# Editing a minibinder against phosphocarrier protein HPr

The target is phosphocarrier protein HPr from Microbacteriaceae.

Target sequence: MTRASQTVVVVNPSGLHARPATELSRLAGSLESSVQIAARGRSVNGASVLGVMSLGIGRGDEIEVTCDGPTADIDLDTLITAVESGLGESLS

Starting binder: QRPSSEEDREFAEEMLQIILEELAEQLEDGSISPEFLKQAARLLEYNPDDEETLRRLFRFIAEGGSEEVQQSIRERADEAAINFFAQ

In silico complex, binder last:
Amino acid sequence: MTRASQTVVVVNPSGLHARPATELSRLAGSLESSVQIAARGRSVNGASVLGVMSLGIGRGDEIEVTCDGPTADIDLDTLITAVESGLGESLS
Amino acid sequence: QRPSSEEDREFAEEMLQIILEELAEQLEDGSISPEFLKQAARLLEYNPDDEETLRRLFRFIAEGGSEEVQQSIRERADEAAINFFAQ
Repeated sequence: MTRASQTVVVVNPSGLHARPATELSRLAGSLESSVQIAARGRSVNGASVLGVMSLGIGRGDEIEVTCDGPTADIDLDTLITAVESGLGESLS
Repeated sequence: QRPSSEEDREFAEEMLQIILEELAEQLEDGSISPEFLKQAARLLEYNPDDEETLRRLFRFIAEGGSEEVQQSIRERADEAAINFFAQ
């Protein structure tokens, strides 16, 4: 069992609002690792849209992404890249 | 509160409806008290159609509801959220 963890800054102009939060959770749920997202002293299942939204993440906030499973390093890189790219939203 | 897009407002409205429907079912089966449901519903009196209201309601449920109550709501609402954006 492998666990990998990294922090990343959310770049979305409106933070992890409905659409990017849903895309993050959809992606996390598609991966083999179990995924936790932590911020503001709370940790939630990354595959839970309402869980992720409940963290109240705004533009410029840092989140900690933790993957646990045989492919944790690969899955973590996938999630960090997606967050850095804006989760399907235009960043300009 | 910051104006949300029409998409964000429609999302919040749909998720809030689903959550309240599930809570009503849990009241009927005894999993939550009438006071718990009344307090959850009061969150809608101020900002019924925005993401902040949705976030507050989910946090209220997470702090006051049992694990079973929370899990049932997540399963129903998370599925609806994914379907909302799959059009």

Every structure and every effect on binding described here comes from computation, not experiment.

## E51S, F58V and F85V

Q: On binder helix 3, E51 touches target M53, and F58 covers target L50, G51 and S54. On helix 4, F85 meets target A18, R19 and T22. Are E51S, F58V and F85V expected to raise affinity over the starting design, our first parent?

A: No, a large decrease is expected. Binder S51 has no stable contact, V58 reaches only target L50, and V85 loses target A18 but gains a backbone hydrogen bond to R19. Binder L54 and R55 also lose contacts. Together, the smaller side chains probably cover too little surface.

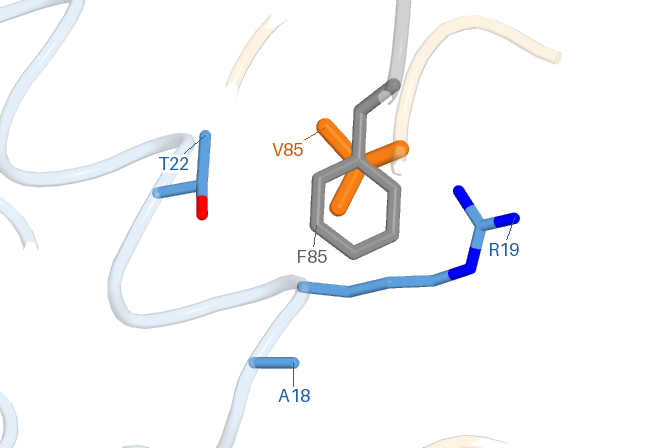
F85V beside target A18, R19 and T22, with the old side chain gray, the new one orange and target residues blue. Only one of the repeated predictions is pictured each time, with dashes for its possible hydrogen bonds; some don't hold up in repeat predictions, and the text doesn't count them.

## E7S and L54G

Q: Binder E7, on helix 1, forms a salt bridge with target R19, while binder L54 rests on target L50. Is the E7S/L54G mutant predicted to bind more strongly or more weakly?

A: Much more weakly, and it cannot be placed reliably on the target. Serine removes the charge, while glycine removes the packing and may loosen helix 3.

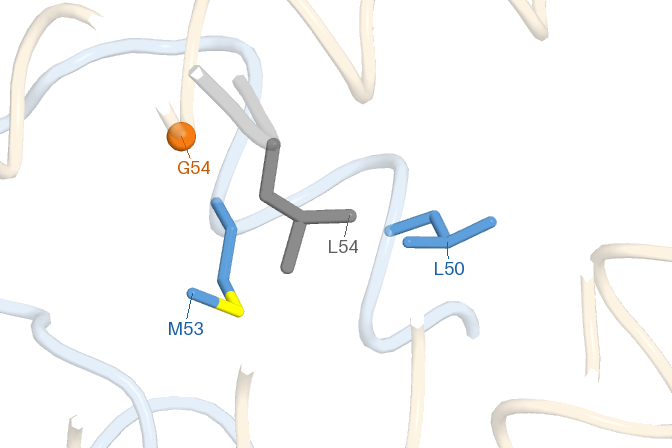
L54G near target L50 and M53.

## L54K, D78E and F85L

Q: Binder D78, on helix 4, hydrogen-bonds to target S48 and the backbone of V49 and L50. Binder L54 and F85 supply nonpolar packing. Keep or cut L54K, D78E and F85L?

A: Cut; predicted binding worsens sharply and the pose is uncertain. Lysine puts charge beside a target leucine, and glutamate may be too long for aspartate's hydrogen bonds.

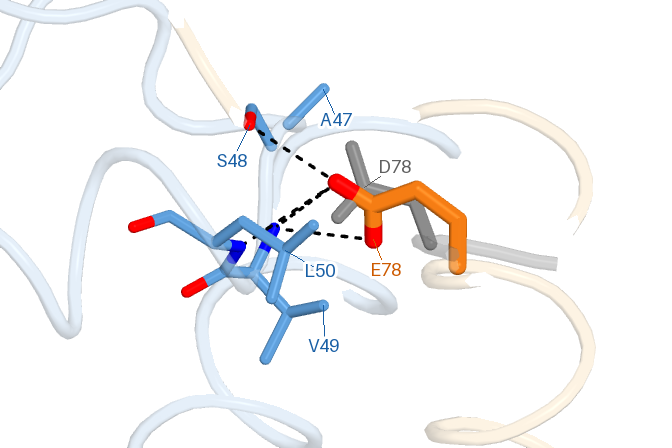
D78E with target A47, S48, V49 and L50.

## E7P, E51T and A77L

Q: Binder E7 pairs with target R19, E51 contacts target M53, and A77 lies against target L50. Is binding lost with E7P, E51T and A77L?

A: Yes, predicted binding declines steeply. The salt bridge disappears, and the new threonine and leucine only graze their partners. Binder R74 reaches target S48, but binder D8 loses its hydrogen bond to target H17, perhaps because proline disturbs helix 1.

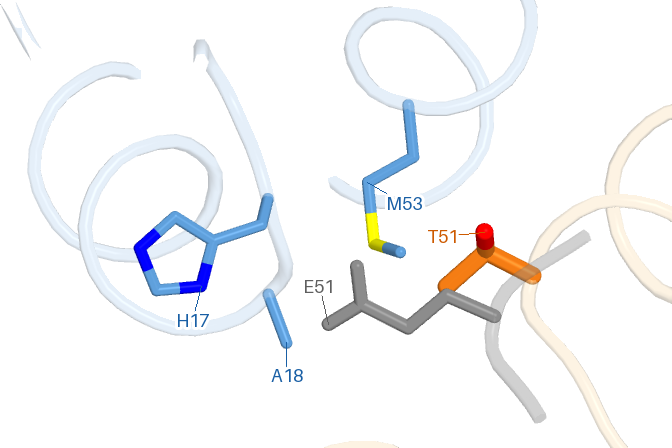
E51T near target H17, A18 and M53.

## D8K, A77G and I82S

Q: Binder D8 hydrogen-bonds to target H17, A77 touches target L50, and I82 brushes target T22. With D8K, A77G and I82S, would binding get stronger?

A: No, it is predicted to weaken greatly, with no dependable pose. Lysine cannot accept a hydrogen bond as aspartate does, and the other edits strip nonpolar surface from helix 4.

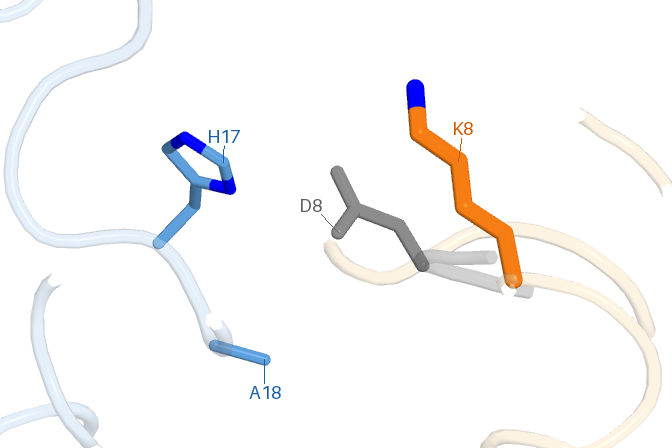
D8K beside target H17 and A18.

## F11M and E51D

Q: Binder F11, on helix 1, sits against target A18 and M53, and binder E51 also touches that methionine. Are F11M and E51D expected to increase affinity?

A: No, a large drop is expected, and the binding geometry is unresolved. Both edits look conservative, but losing a flat ring and shortening an acid may leave target M53 poorly covered.

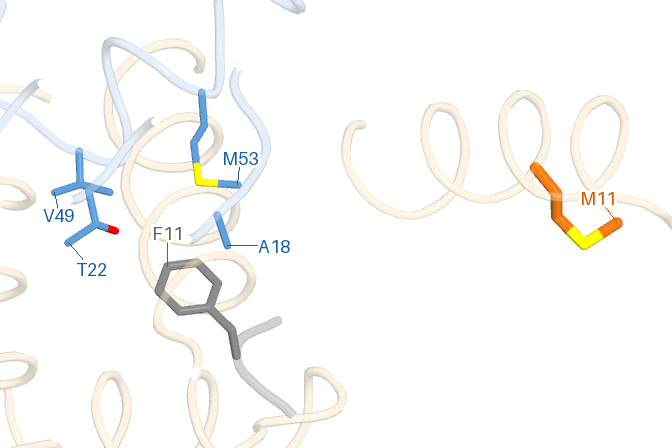
F11M, overlaid on the parent's pose, with target A18, T22, V49 and M53.

## L54Y, F58I and F85M

Q: Binder L54 and F58 share target L50, while F85 covers target A18, R19 and T22. Do L54Y, F58I and F85M make a stronger or weaker binder?

A: A far weaker one, by prediction, with no trustworthy placement. Bulky tyrosine and branched isoleucine may fit poorly, though no single edit can be blamed.

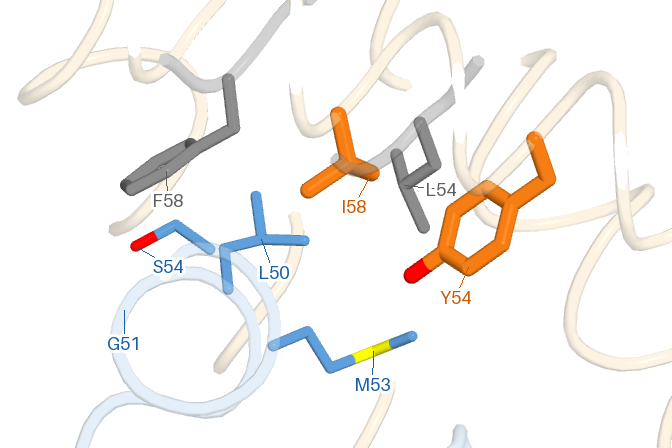
F58I and L54Y facing target L50, G51, M53 and S54.

## E14K and F58A

Q: Binder E14, on helix 1, has no lasting target contact, while F58 spans target L50, G51 and S54. What's the call on E14K and F58A: keep, cut or indifferent?

A: Keep; predicted binding improves, and this becomes the parent. K14 stays off the target and A58 touches only target L50. Binder R74 gains target S48, while binder D78 lets go of it and binder R55 loses its packing on target G56. These contacts do not explain the gain, and neither edit is tested alone.

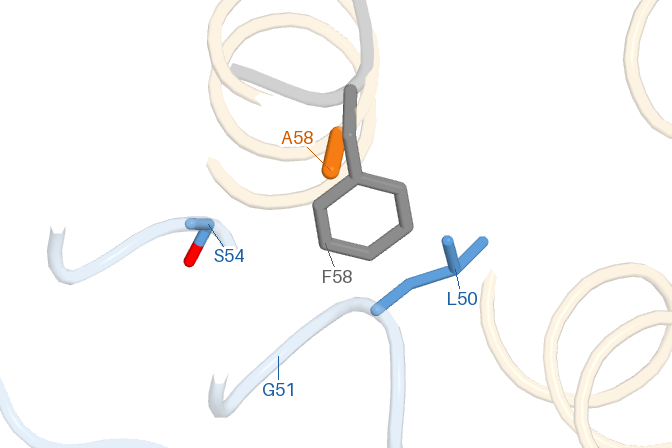
F58A beside target L50, G51 and S54.

## E7I, F11L and A81S

Q: Binder E7 pairs with target R19, F11 meets target A18 and M53, and A81 touches target V49. Is binding lost with E7I, F11L and A81S?

A: Yes, predicted binding falls heavily, and no convincing complex emerges. Isoleucine cannot form the salt bridge, leucine offers less surface, and serine may be too polar beside valine.

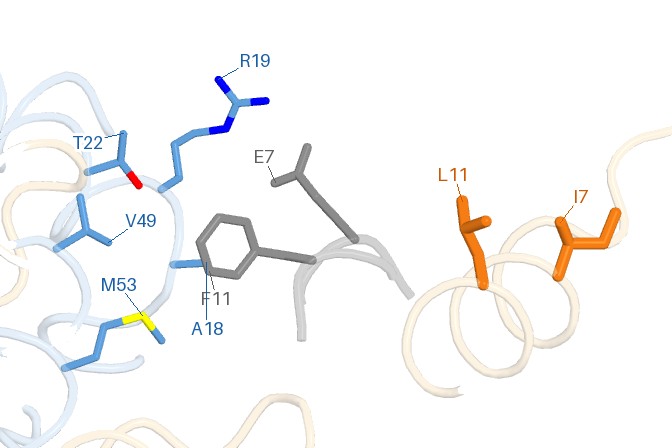
F11L and E7I, overlaid on the parent's pose, with target A18, R19, T22, V49 and M53.

## E51Q, D78E and F85D

Q: Binder E51 now skims target H17, A18 and M53, D78 bonds to target V49's backbone, and F85 covers target A18, R19 and T22. Would E51Q, D78E and F85D strengthen binding?

A: No, it is predicted to weaken substantially, with the pose in doubt. Glutamate may again overreach, and aspartate replaces a packing side chain with a small charged one.

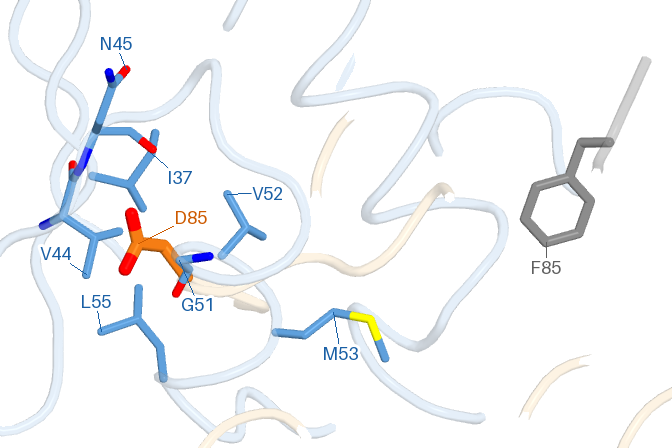
F85D, overlaid on the parent's pose, with target residues including V44, N45, V52 and M53.

## Q1V, F11L and I19P

Q: Binder Q1 grazes target R19 and S90, F11 contacts target A18 and M53, and I19 rests on target L50. Are Q1V, F11L and I19P expected to raise affinity?

A: No, a large decrease is expected, without a reliable pose. Besides the loss of the ring, proline probably disrupts helix 1.

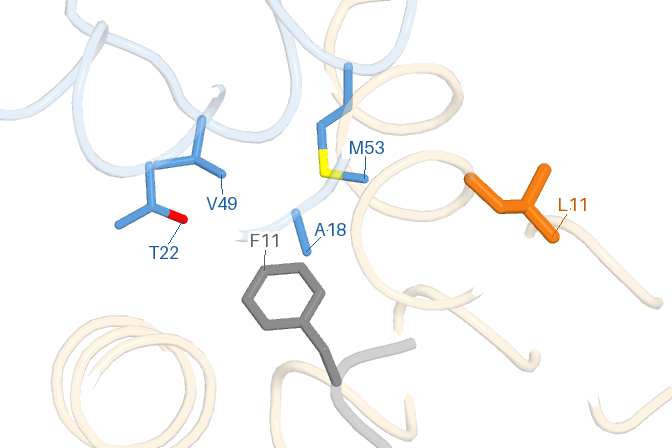
F11L, overlaid on the parent's pose, near target A18, T22, V49 and M53.

## L44V, Q70W and I73V

Q: Binder L44 (helix 2) and Q70 (helix 4) make no persistent target contact, and I73 just brushes target L50. Is the L44V/Q70W/I73V mutant a stronger or weaker binder?

A: A stronger one, by prediction, and the new parent. W70 lies on target L50 and G51, while the valines add no contacts. Binder D78 regains its hydrogen bond to target S48 and packs against S48 and V49. Tryptophan plausibly covers surface that binder F58 vacated, though its contribution is not isolated.

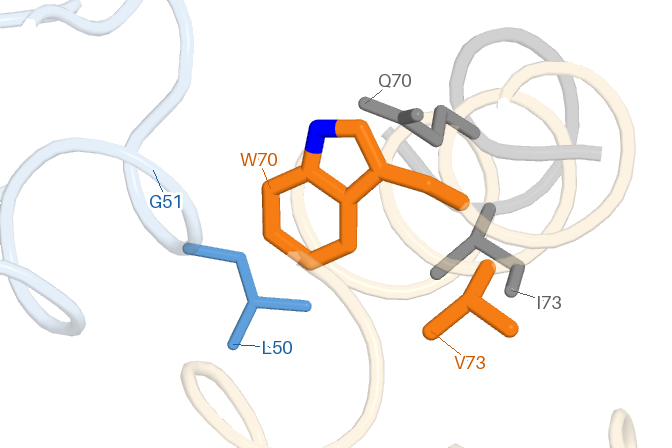
Q70W and I73V beside target L50 and G51.

## S4R and D78M

Q: Binder S4 sits in a loop with no regular target contact, while D78 hydrogen-bonds to target S48, V49 and L50. Keep or cut S4R and D78M?

A: Cut; predicted binding is far worse and the placement uncertain. Methionine is a poor substitute for a carboxylate facing backbone NH groups, making it the likelier cause.

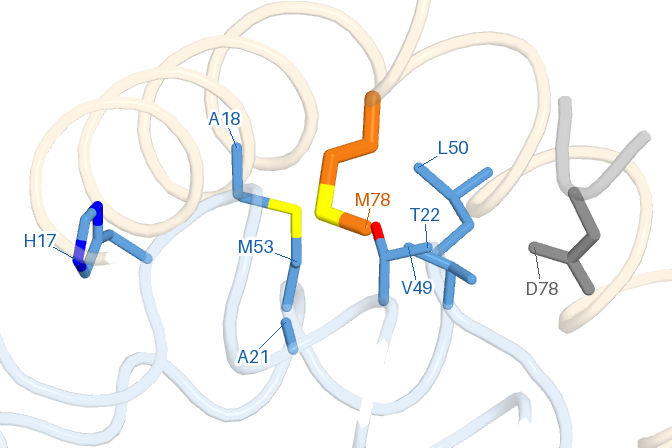
D78M, overlaid on the parent's pose, with target residues including H17, A18, V49 and L50.

## S4R and F85M

Q: Binder S4 has no settled partner, and F85 lies on target A18, R19 and T22. Is binding lost with S4R and F85M?

A: No, predicted binding is about the same, and the parent stays. M85 keeps those contacts, so an aromatic ring seems unnecessary here. R4 touches target H17 and forms a salt bridge with target E89. That may be offset by binder E63 losing its salt bridge to target R42, and binder R74 leaving target S48.

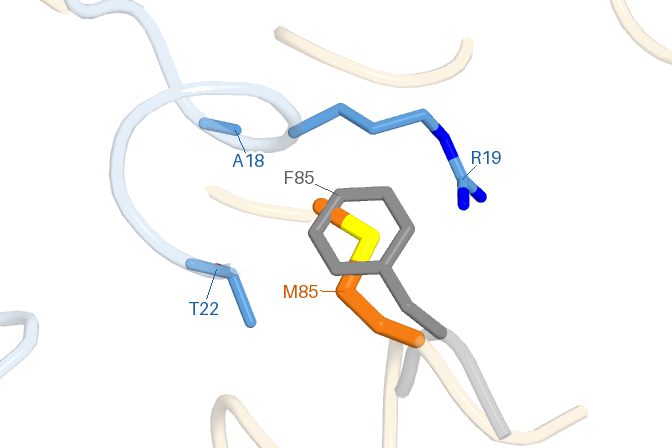
F85M against target A18, R19 and T22.

## D8Q and F11L

Q: Binder D8 hydrogen-bonds to target H17, and F11 spans target A18 and M53. With D8Q and F11L, would binding get stronger?

A: No, it is predicted to weaken greatly. Q8 touches target H17 without the hydrogen bond, and L11 no longer reaches target M53. These losses apparently outweigh any relief from separating the positive charges of binder R59 and target R42.

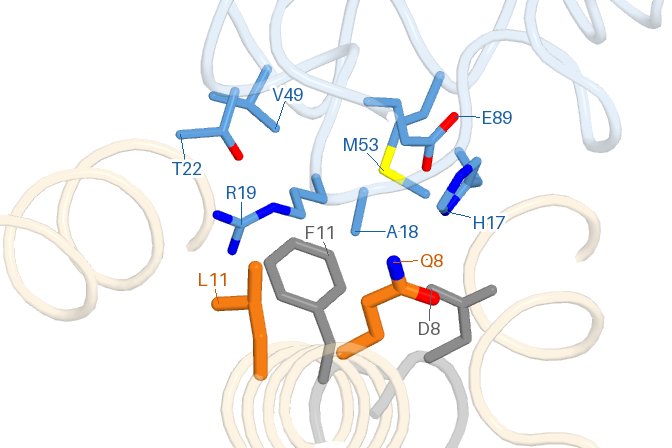
F11L and D8Q near target H17, A18, R19 and M53.

## S4R, R55I and F85M

Q: Binder R55, on helix 3, only skims the target around H17, M53, S54 and G56. S4 has no firm contact, and F85 covers target A18, R19 and T22. Are S4R, R55I and F85M expected to increase affinity?

A: Yes, an increase is expected, and all three carry forward. I55 settles on target S54 and G56, M85 preserves its predecessor's contacts, and R4 has no stable partner. The binder's E63 and R74 contacts are lost again. Since S4R/F85M alone is neutral, the gain points to R55I, whose compact nonpolar side chain likely fits these small residues better.

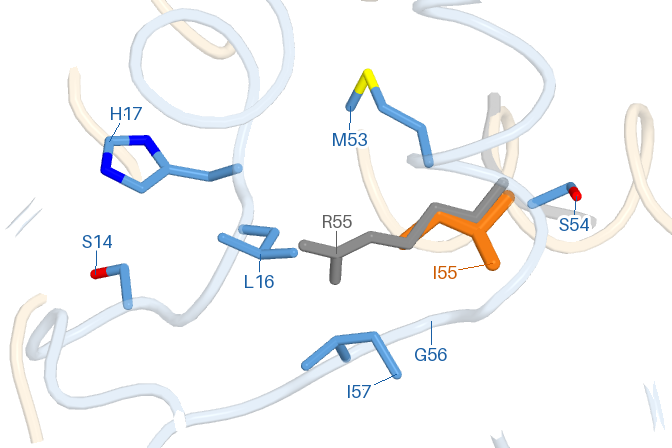
R55I with target residues including H17, M53, S54 and G56.

## A58M and A77G

Q: Binder A58 now touches target L50 and S54, and A77 touches target L50. Do A58M and A77G make a stronger or weaker binder?

A: A much weaker one, by prediction. M58 adds target M53, but G77 scarcely reaches target L50, and binder W70 loses target L50 and G51. Methionine may crowd out the tryptophan, or glycine may loosen helix 4.

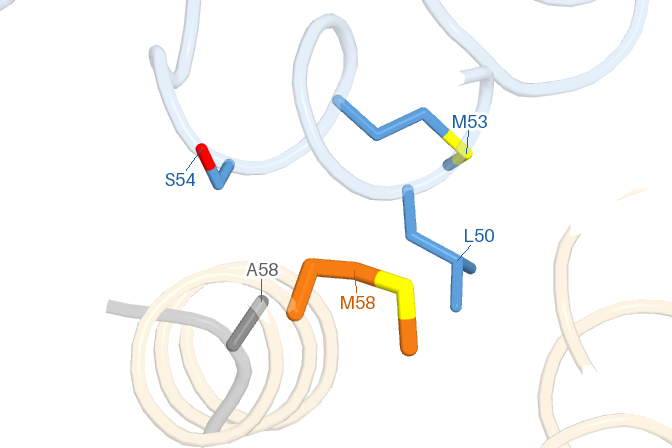
A58M beside target L50, M53 and S54.

## The best design

The best design carries S4R, E14K, L44V, R55I, F58A, Q70W, I73V and F85M. It is predicted to bind far better than the start, with a confidently modelled interface.

Final binder: QRPRSEEDREFAEKMLQIILEELAEQLEDGSISPEFLKQAARLVEYNPDDEETLIRLARFIAEGGSEEVWQSVRERADEAAINFMAQ

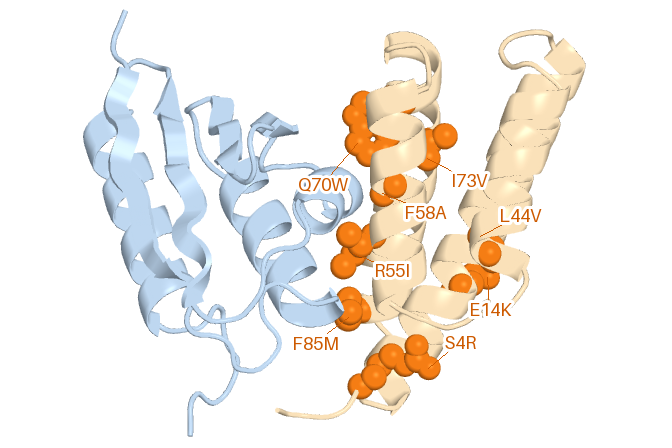
The final complex, with the target pale blue, the binder pale orange and changed side chains as orange spheres.

## What HPr wants from a binder

The predictions favor nonpolar cover for target V49, L50, G51, M53, S54 and G56. The binder supplies it with F11, I19, L54, I55 and W70, plus alanines at 58, 77 and 81. Binder position 85 accepts phenylalanine or methionine against target A18, R19 and T22.

They also favor keeping the binder's acids: E7 for target R19, D8 for target H17, E51 against target H17 and M53, and D78 for target S48 and the neighboring backbone.

The predictions discourage replacing those acids, F11 or L54, putting glycine or proline into the helices, and enlarging A58 alongside W70. Because edits come in groups, these warnings reflect patterns across mutants, not isolated effects.